# Editing a nanobody against a CheW-like domain

The surface this nanobody covers, on a CheW-like domain-containing protein from Cyanophyceae, is mostly β-strand, with exposed hydrophobic side chains and arginines around the rim.

Target sequence: MATGSLRATEYFHVELPRGVNVAIPLDQTAEVLSLQARDICLIPGVSPALLGISNQRGRLLWMLDLLQLLGLNHPSGQTTNERLTALVVREATPQQPRQFACIVSRLRGIMSVLPDQLQPVPKRLQREVRQYLAGFVQMERLPILLLNIEAIFQAVARSPLSSSALSL

Starting nanobody: EVQLVESGGGQVETGGSLRLSCQASGSLANALLEAWFRQRPGKEREFVATIVTEDGSTTYGSSVKGRFTISRDNAKSTVYLQMNSLKPEDTAVYYCYAIAIGFSSWGQGTQVTVSS

Folding the sequences together gives this model.
Amino acid sequence: MATGSLRATEYFHVELPRGVNVAIPLDQTAEVLSLQARDICLIPGVSPALLGISNQRGRLLWMLDLLQLLGLNHPSGQTTNERLTALVVREATPQQPRQFACIVSRLRGIMSVLPDQLQPVPKRLQREVRQYLAGFVQMERLPILLLNIEAIFQAVARSPLSSSALSL
Amino acid sequence: EVQLVESGGGQVETGGSLRLSCQASGSLANALLEAWFRQRPGKEREFVATIVTEDGSTTYGSSVKGRFTISRDNAKSTVYLQMNSLKPEDTAVYYCYAIAIGFSSWGQGTQVTVSS
Repeated sequence: MATGSLRATEYFHVELPRGVNVAIPLDQTAEVLSLQARDICLIPGVSPALLGISNQRGRLLWMLDLLQLLGLNHPSGQTTNERLTALVVREATPQQPRQFACIVSRLRGIMSVLPDQLQPVPKRLQREVRQYLAGFVQMERLPILLLNIEAIFQAVARSPLSSSALSL
Repeated sequence: EVQLVESGGGQVETGGSLRLSCQASGSLANALLEAWFRQRPGKEREFVATIVTEDGSTTYGSSVKGRFTISRDNAKSTVYLQMNSLKPEDTAVYYCYAIAIGFSSWGQGTQVTVSS
């Protein structure tokens, strides 16, 4: 019954490095990966937010730095050679959805968000970054940034090298 | 191939209690996060409860908070959902979900029916 149709959408609550909290739609997450930074093949000429390509069980997968994409990472904030945890994210499309993986510090849980709880993206964020956000929610004193996954895929697809790699 | 097997569903009267169990095989015995969802008749699947393996923290859907409790038995690699003060609107198929290094998986579901 859709009357009062403010149905909650479920998200993974994810902590990125430096304690930045984001939410990613549950139905657009596929798996968690464990890899080492040396397993990422750097690709020159692409956006700094694209760390490179990793071979995951025979599948090539772009590794994305969400902090860099959101303008929250300092250039010297490189990942170490230790083990990395990444979350694989997919497009909402039902036909051959594209995927990327993003480096995360930990999974914090699952949260339900009603549309009424979603606050507009903070104006203090730069315009380029705001396009990657669907909004935010405040959990006690913790702001959680809801990602606009489709906008992120569109930005990645605009790079000719990254678009070709995703199609291979 | 990791499987999640739910058990403990059945019929119960309003106000009653049930305990659901979800046991993982293989690598999901070491899941990073486990959860329960439910699908009520004619509705989309909705979140019920989750537990994070690392710190044991839990979160509940608003319609079940205070009545349901998720817990974990690390020795048995089993997650439980204790459901108290059941209402007819809790009638649903309940699904166990887990996410671990390498994949995520859903159980087959167990029916819970709460009679008036």

Numbering runs sequentially along each chain, without an antibody scheme. All structures and binding changes here come from computation, not from experiment.

At the start, binder F37 and F47 lie against target E10 and I110, while CDR3 covers target F12 and the stretch from A30 to S34. Binder E44 and D55 form salt bridges with target R7 and R106. Each mutant is compared with the parent, the best design so far.

## T50G and Y97F

Swapping in T to G at position 50 and Y to F at position 97 is predicted to leave a much weaker binder. In the parent, CDR2's T50 rests on target I110 and CDR3's Y97 on target F12. The mutant, lacking a side chain and a hydroxyl, cannot be placed reliably, and either edit could be responsible.

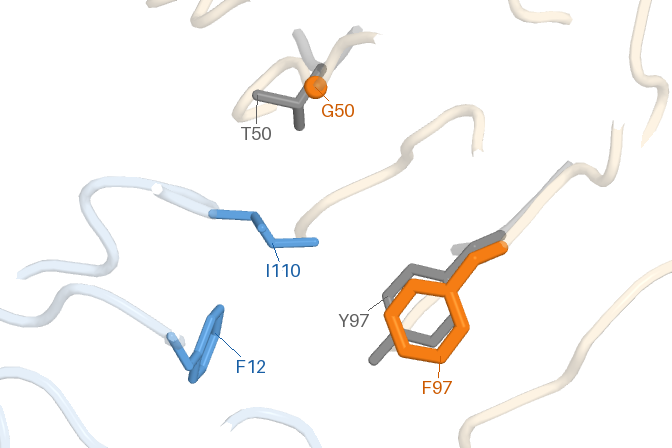
T50G and Y97F beside target F12 and I110, with old side chains gray, new ones orange and target residues blue. Each close-up shows one of several predicted models, with close polar atoms joined by dashes; the text counts only contacts that most of the models share.

## D55N and Y97F

With D to N at position 55 and Y to F at position 97, predicted binding appears greatly diminished. Neutral asparagine cannot keep CDR2's salt bridge to target R106, and the docking becomes uncertain. Since Y97F is present again, the lost charge may not be the cause.

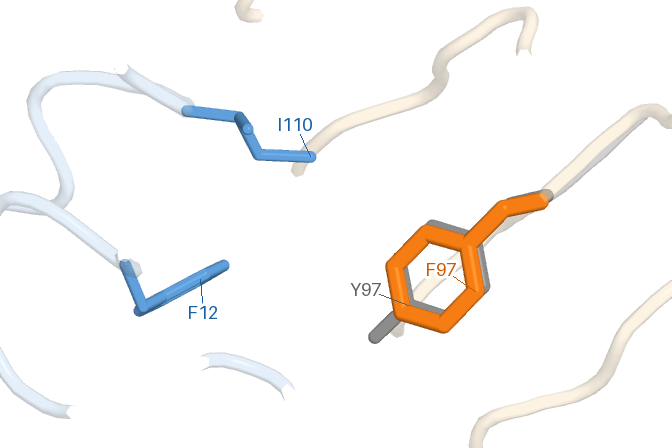
Y97F near target F12 and I110.

## S104R

Applied to the parent, S to R at position 104 strongly favors binding in the model. In CDR3, the serine hydrogen-bonds to the backbone of target A30; arginine instead bonds to the backbone of T29 and lies against A30. Its reach and hydrogen-bond donors apparently outweigh the like charge of nearby target R90. This mutant becomes the parent.

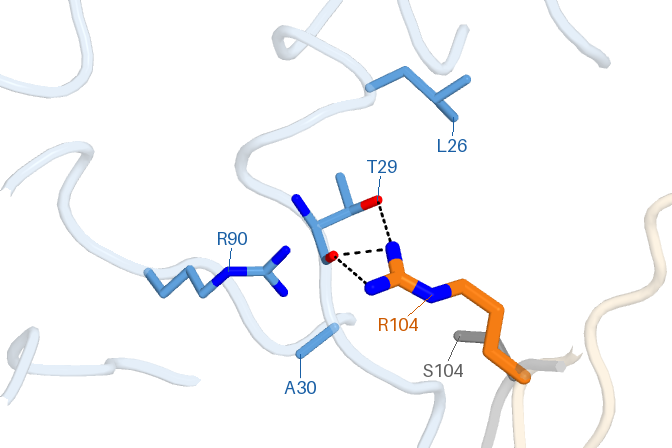
S104R among target L26, T29, A30 and R90.

## L33Y and T50L

For L to Y at position 33 with T to L at position 50, the computed result is a large loss. Binder L33, in CDR1, sits on target F12, G109 and I110, sharing the last two with T50. No dependable complex emerges, perhaps because two larger side chains crowd the same patch.

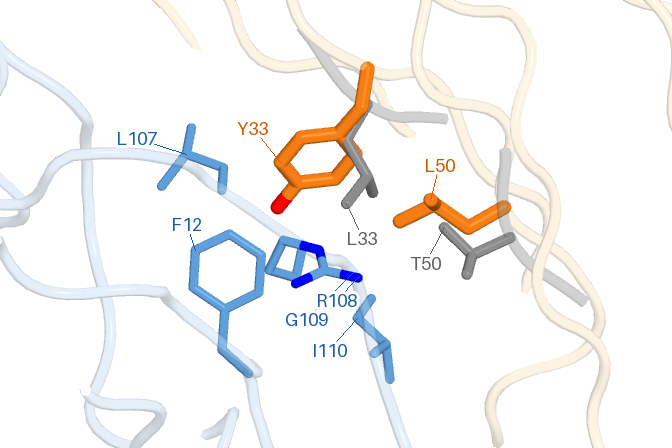
L33Y and T50L facing target F12, G109 and I110.

## F103G and R104A

Once F to G at position 103 and R to A at position 104 are introduced, the predicted interaction persists essentially unaltered. F103 has no stable contact to lose, but alanine gives up the arginine's hydrogen bond and only grazes target A30. New contacts may compensate, including a backbone hydrogen bond between binder A100 and target V32. The parent stays.

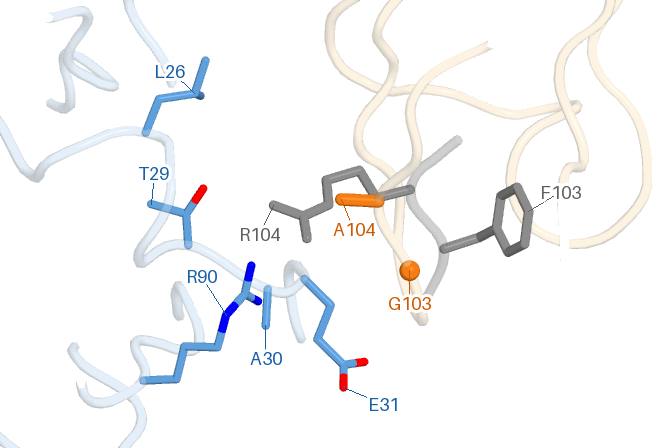
F103G and R104A near target T29, A30, E31 and R90.

## L33S and Y97L

After L to S at position 33 and Y to L at position 97, the binder is expected to hold the target far more loosely. Small, polar serine is a poor substitute for leucine on target F12 and I110, and position 97 loses the ring that now lies on I110. The mutant finds no convincing orientation.

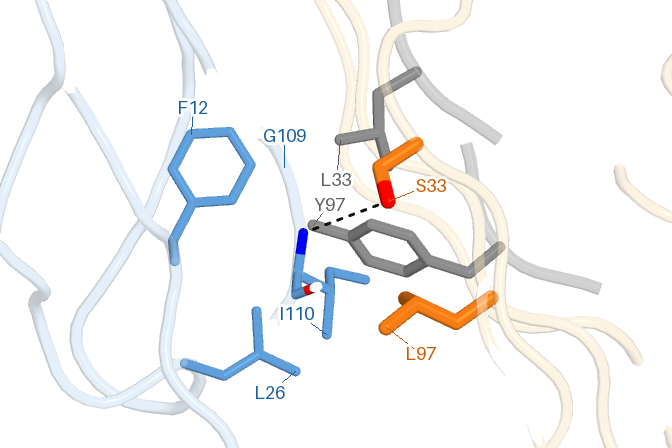
L33S and Y97L beside target F12, L26, G109 and I110.

## Y97L and I101A

Swapping in Y to L at position 97 and I to A at position 101 gives a weaker predicted binder. Leucine only brushes target I110, and alanine keeps little of the isoleucine's packing on target V32 and S34. Binder R104 also leaves target A30. The milder loss here suggests that L33S contributed to the previous one.

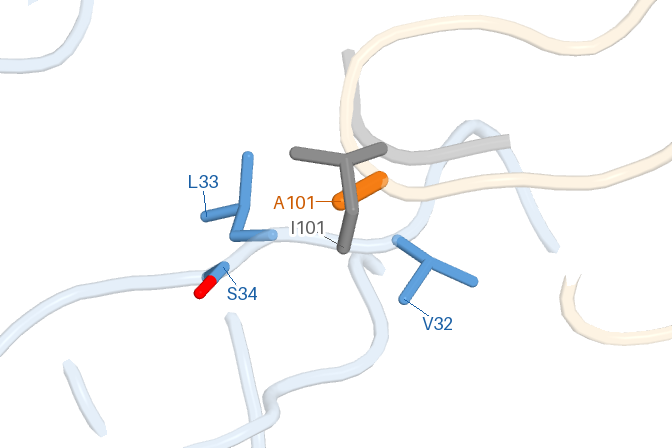
I101A opposite target V32, L33 and S34.

## L33T and V52A

In the presence of L to T at position 33 and V to A at position 52, modelled binding appears sharply reduced, with no trustworthy docking. CDR2's V52 only skims target L107 through G109, so I suspect the shorter, more polar residue at 33, though the pair cannot be separated.

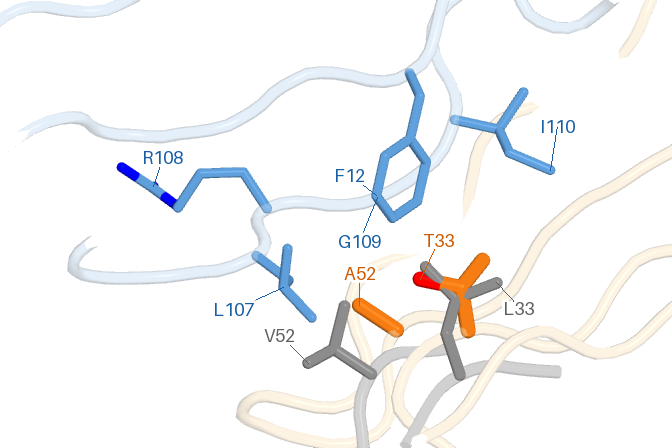
L33T and V52A near target F12 and L107 through I110.

## A35G

On its own, A to G at position 35 is predicted to disfavor binding. The alanine's light touch on target I110 disappears, and binder L33 also loses I110, although binder T59 gains a hydrogen bond to its backbone. The methyl group probably helps organize the packing here.

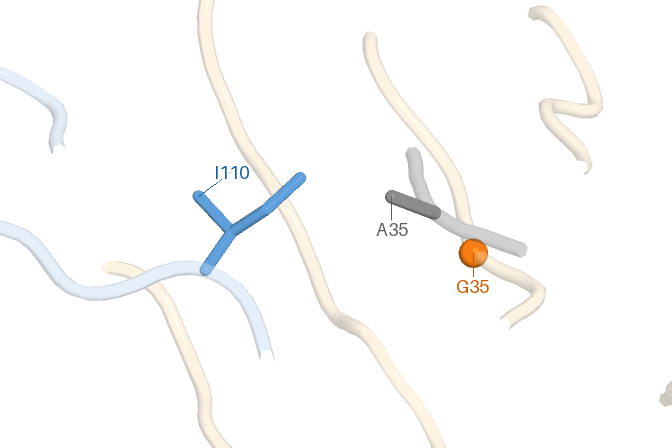
A35G next to target I110.

## L32A and T53V

For L to A at position 32 with T to V at position 53, the computed result is a gain. Alanine retains only faint contact with target V32 and L107, where CDR1's leucine packs, and neither residue at 53 engages the target steadily. Binder I99 gains target E31, and binder A100 forms a backbone hydrogen bond with target V32. Perhaps less bulk lets CDR3 settle, but neither edit is isolated. Both are carried forward.

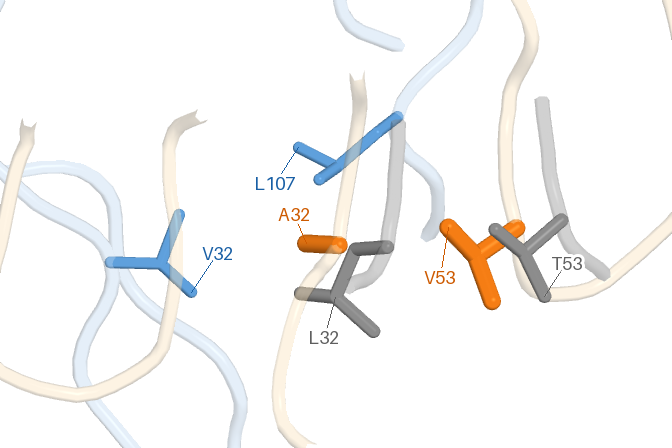
L32A and T53V with target V32 and L107.

## I99F and A100G

Once I to F at position 99 and A to G at position 100 are made, the modelled interaction is about the same. Phenylalanine keeps the isoleucine's contacts with target F12, E31 and V32 and reaches L87 and L107, while glycine preserves the backbone bond to V32. There seems to be room for a ring, but the parent is retained.

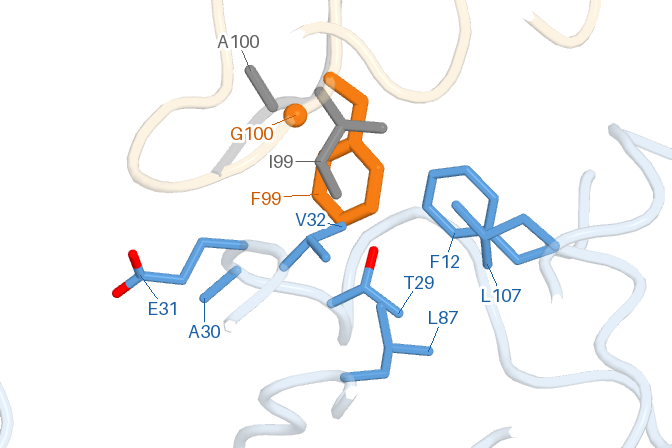
I99F and A100G among target F12, E31, V32, L87 and L107.

## T50P

After T to P at position 50, the binder is expected to grip more loosely. Proline keeps target I110 but loses G109, and its missing backbone NH may disturb the binder's strand. Binder F47 and W106 gain contacts while the salt bridge from binder E44 to target R7 breaks, suggesting a shifted fit.

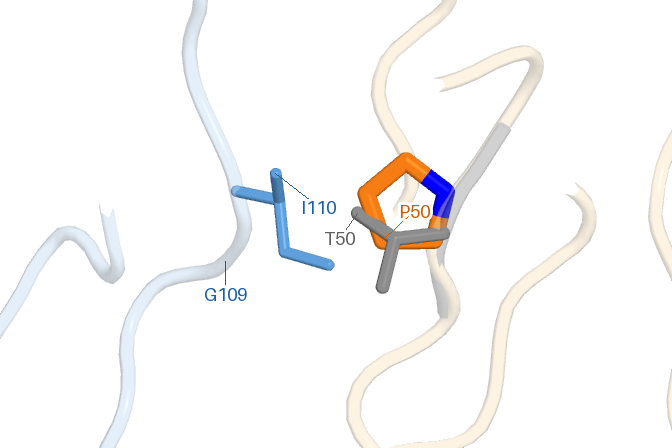
T50P against target G109 and I110.

## A100G and F103G

Swapping in A to G at position 100 and F to G at position 103 yields a stronger predicted binder. Their own contacts hardly change: 100 still bonds to the backbone of target V32, and 103 still grazes A30 and E31. Elsewhere, binder A32, V52 and Y97 settle onto target V32, L107 and L26 respectively, while binder I101 leaves S34. The glycines may let CDR3 seat better, though each has also appeared in a neutral pair. This is the new parent.

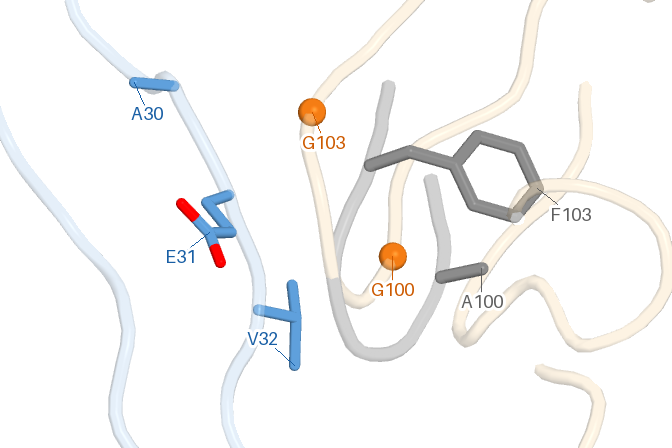
A100G and F103G along target A30, E31 and V32.

## T50M and D55W

With T to M at position 50 and D to W at position 55, predicted binding appears severely diminished. Methionine adds length over target G109 and I110, and tryptophan replaces the charge that pairs with target R106. The binder's position becomes ill-defined, and either edit could explain it.

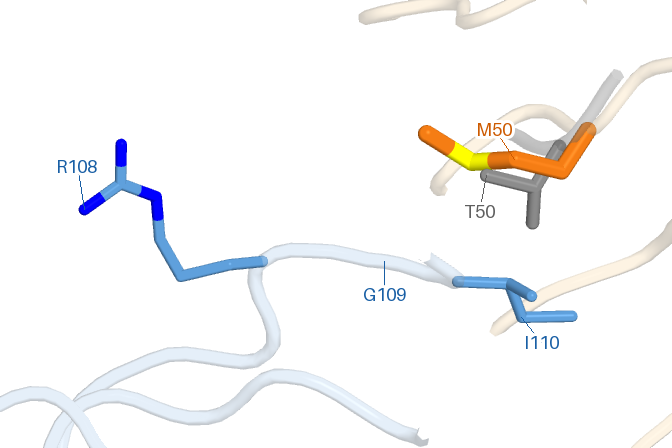
T50M near target R108, G109 and I110.

## L33F

Applied alone, L to F at position 33 strongly disfavors binding in the model. The ring touches the same target F12, G109 and I110, but binder T50 loses G109, V52 loses R108 and I99 loses F12. I read this as an oversized side chain propping the surfaces apart.

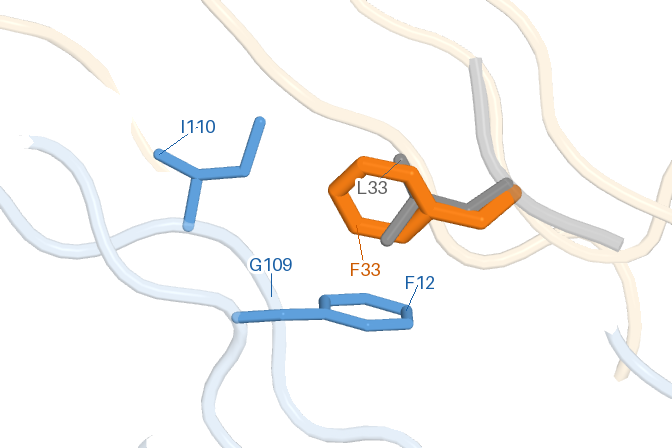
L33F on target F12, G109 and I110.

## T50M and V52W

For T to M at position 50 with V to W at position 52, the prediction is a heavy loss. Both keep their target partners, G109 and I110 for 50 and L107 and R108 for 52, and tryptophan adds G109. Yet binder A32, L33 and E44 lose packing on target V32, G109 and R7, so the added bulk probably displaces other residues.

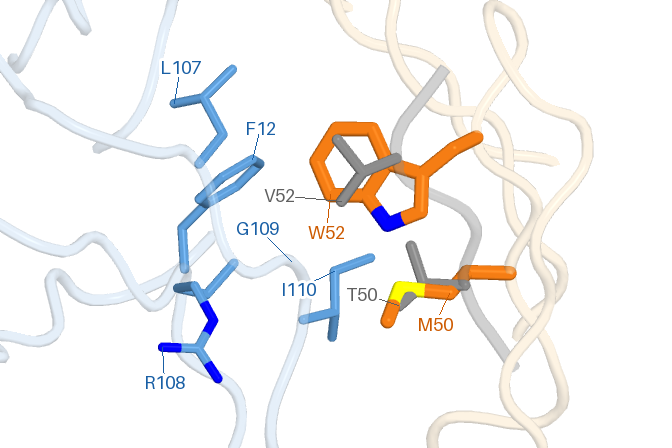
T50M and V52W over target L107 through I110.

## I99A and R104M

Once I to A at position 99 and R to M at position 104 are introduced, the predicted interaction weakens. Alanine keeps target F12 but abandons T29 through V32. Methionine covers some of that surface but cannot reproduce the hydrogen bonds arginine now makes to the backbone of target L26, D27 and T29. Either loss could matter.

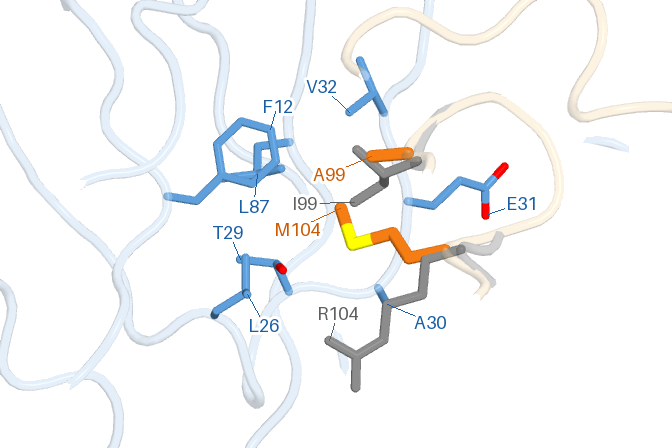
I99A and R104M among target F12, L26 and T29 through V32.

## What this target wants

The best design carries L32A, T53V, A100G, F103G and S104R. It has a confidently modelled interface and is predicted to bind far better than the start.

Final nanobody: EVQLVESGGGQVETGGSLRLSCQASGSLANAALEAWFRQRPGKEREFVATIVVEDGSTTYGSSVKGRFTISRDNAKSTVYLQMNSLKPEDTAVYYCYAIGIGGRSWGQGTQVTVSS

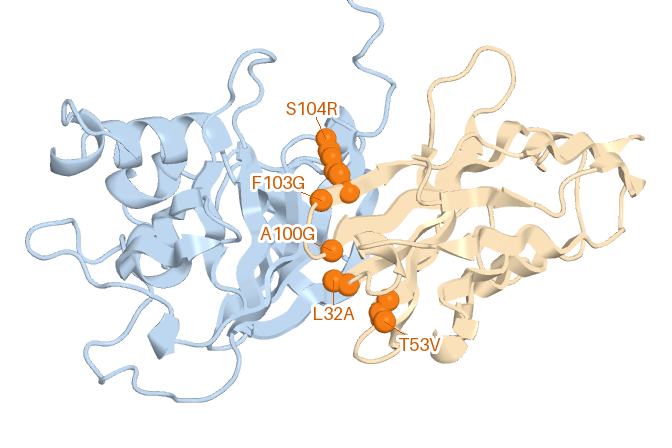
The final complex, with the target pale blue, the binder pale orange and side chains that differ from the start as orange spheres.

The predictions favor a close, moderately sized fit over target F12, G109 and I110: binder L33, A35 and T50, flanked by F37, F47, V52 and Y97. Avoid an aromatic at 33, glycine at 35 and proline at 50. Polar residues at 33, bulk at 50 or 52, and replacements of Y97 also fare poorly, though only in paired edits.

Along target L26 through V32, the predictions favor a CDR3 that engages the backbone. That means a sizeable hydrophobe at 99, glycines at 100 and 103 together, and main-chain hydrogen bonds from 100 and 101 to target V32. Arginine at 104 gives the clearest single gain, although alanine is tolerated there alongside G103. Alanine at 32, paired with valine at 53, suits this arrangement.

At the rim, binder E44, E54 and D55 pair with target R7, R83 and R106. Keeping them acidic is consistent with the models, though none is tested alone.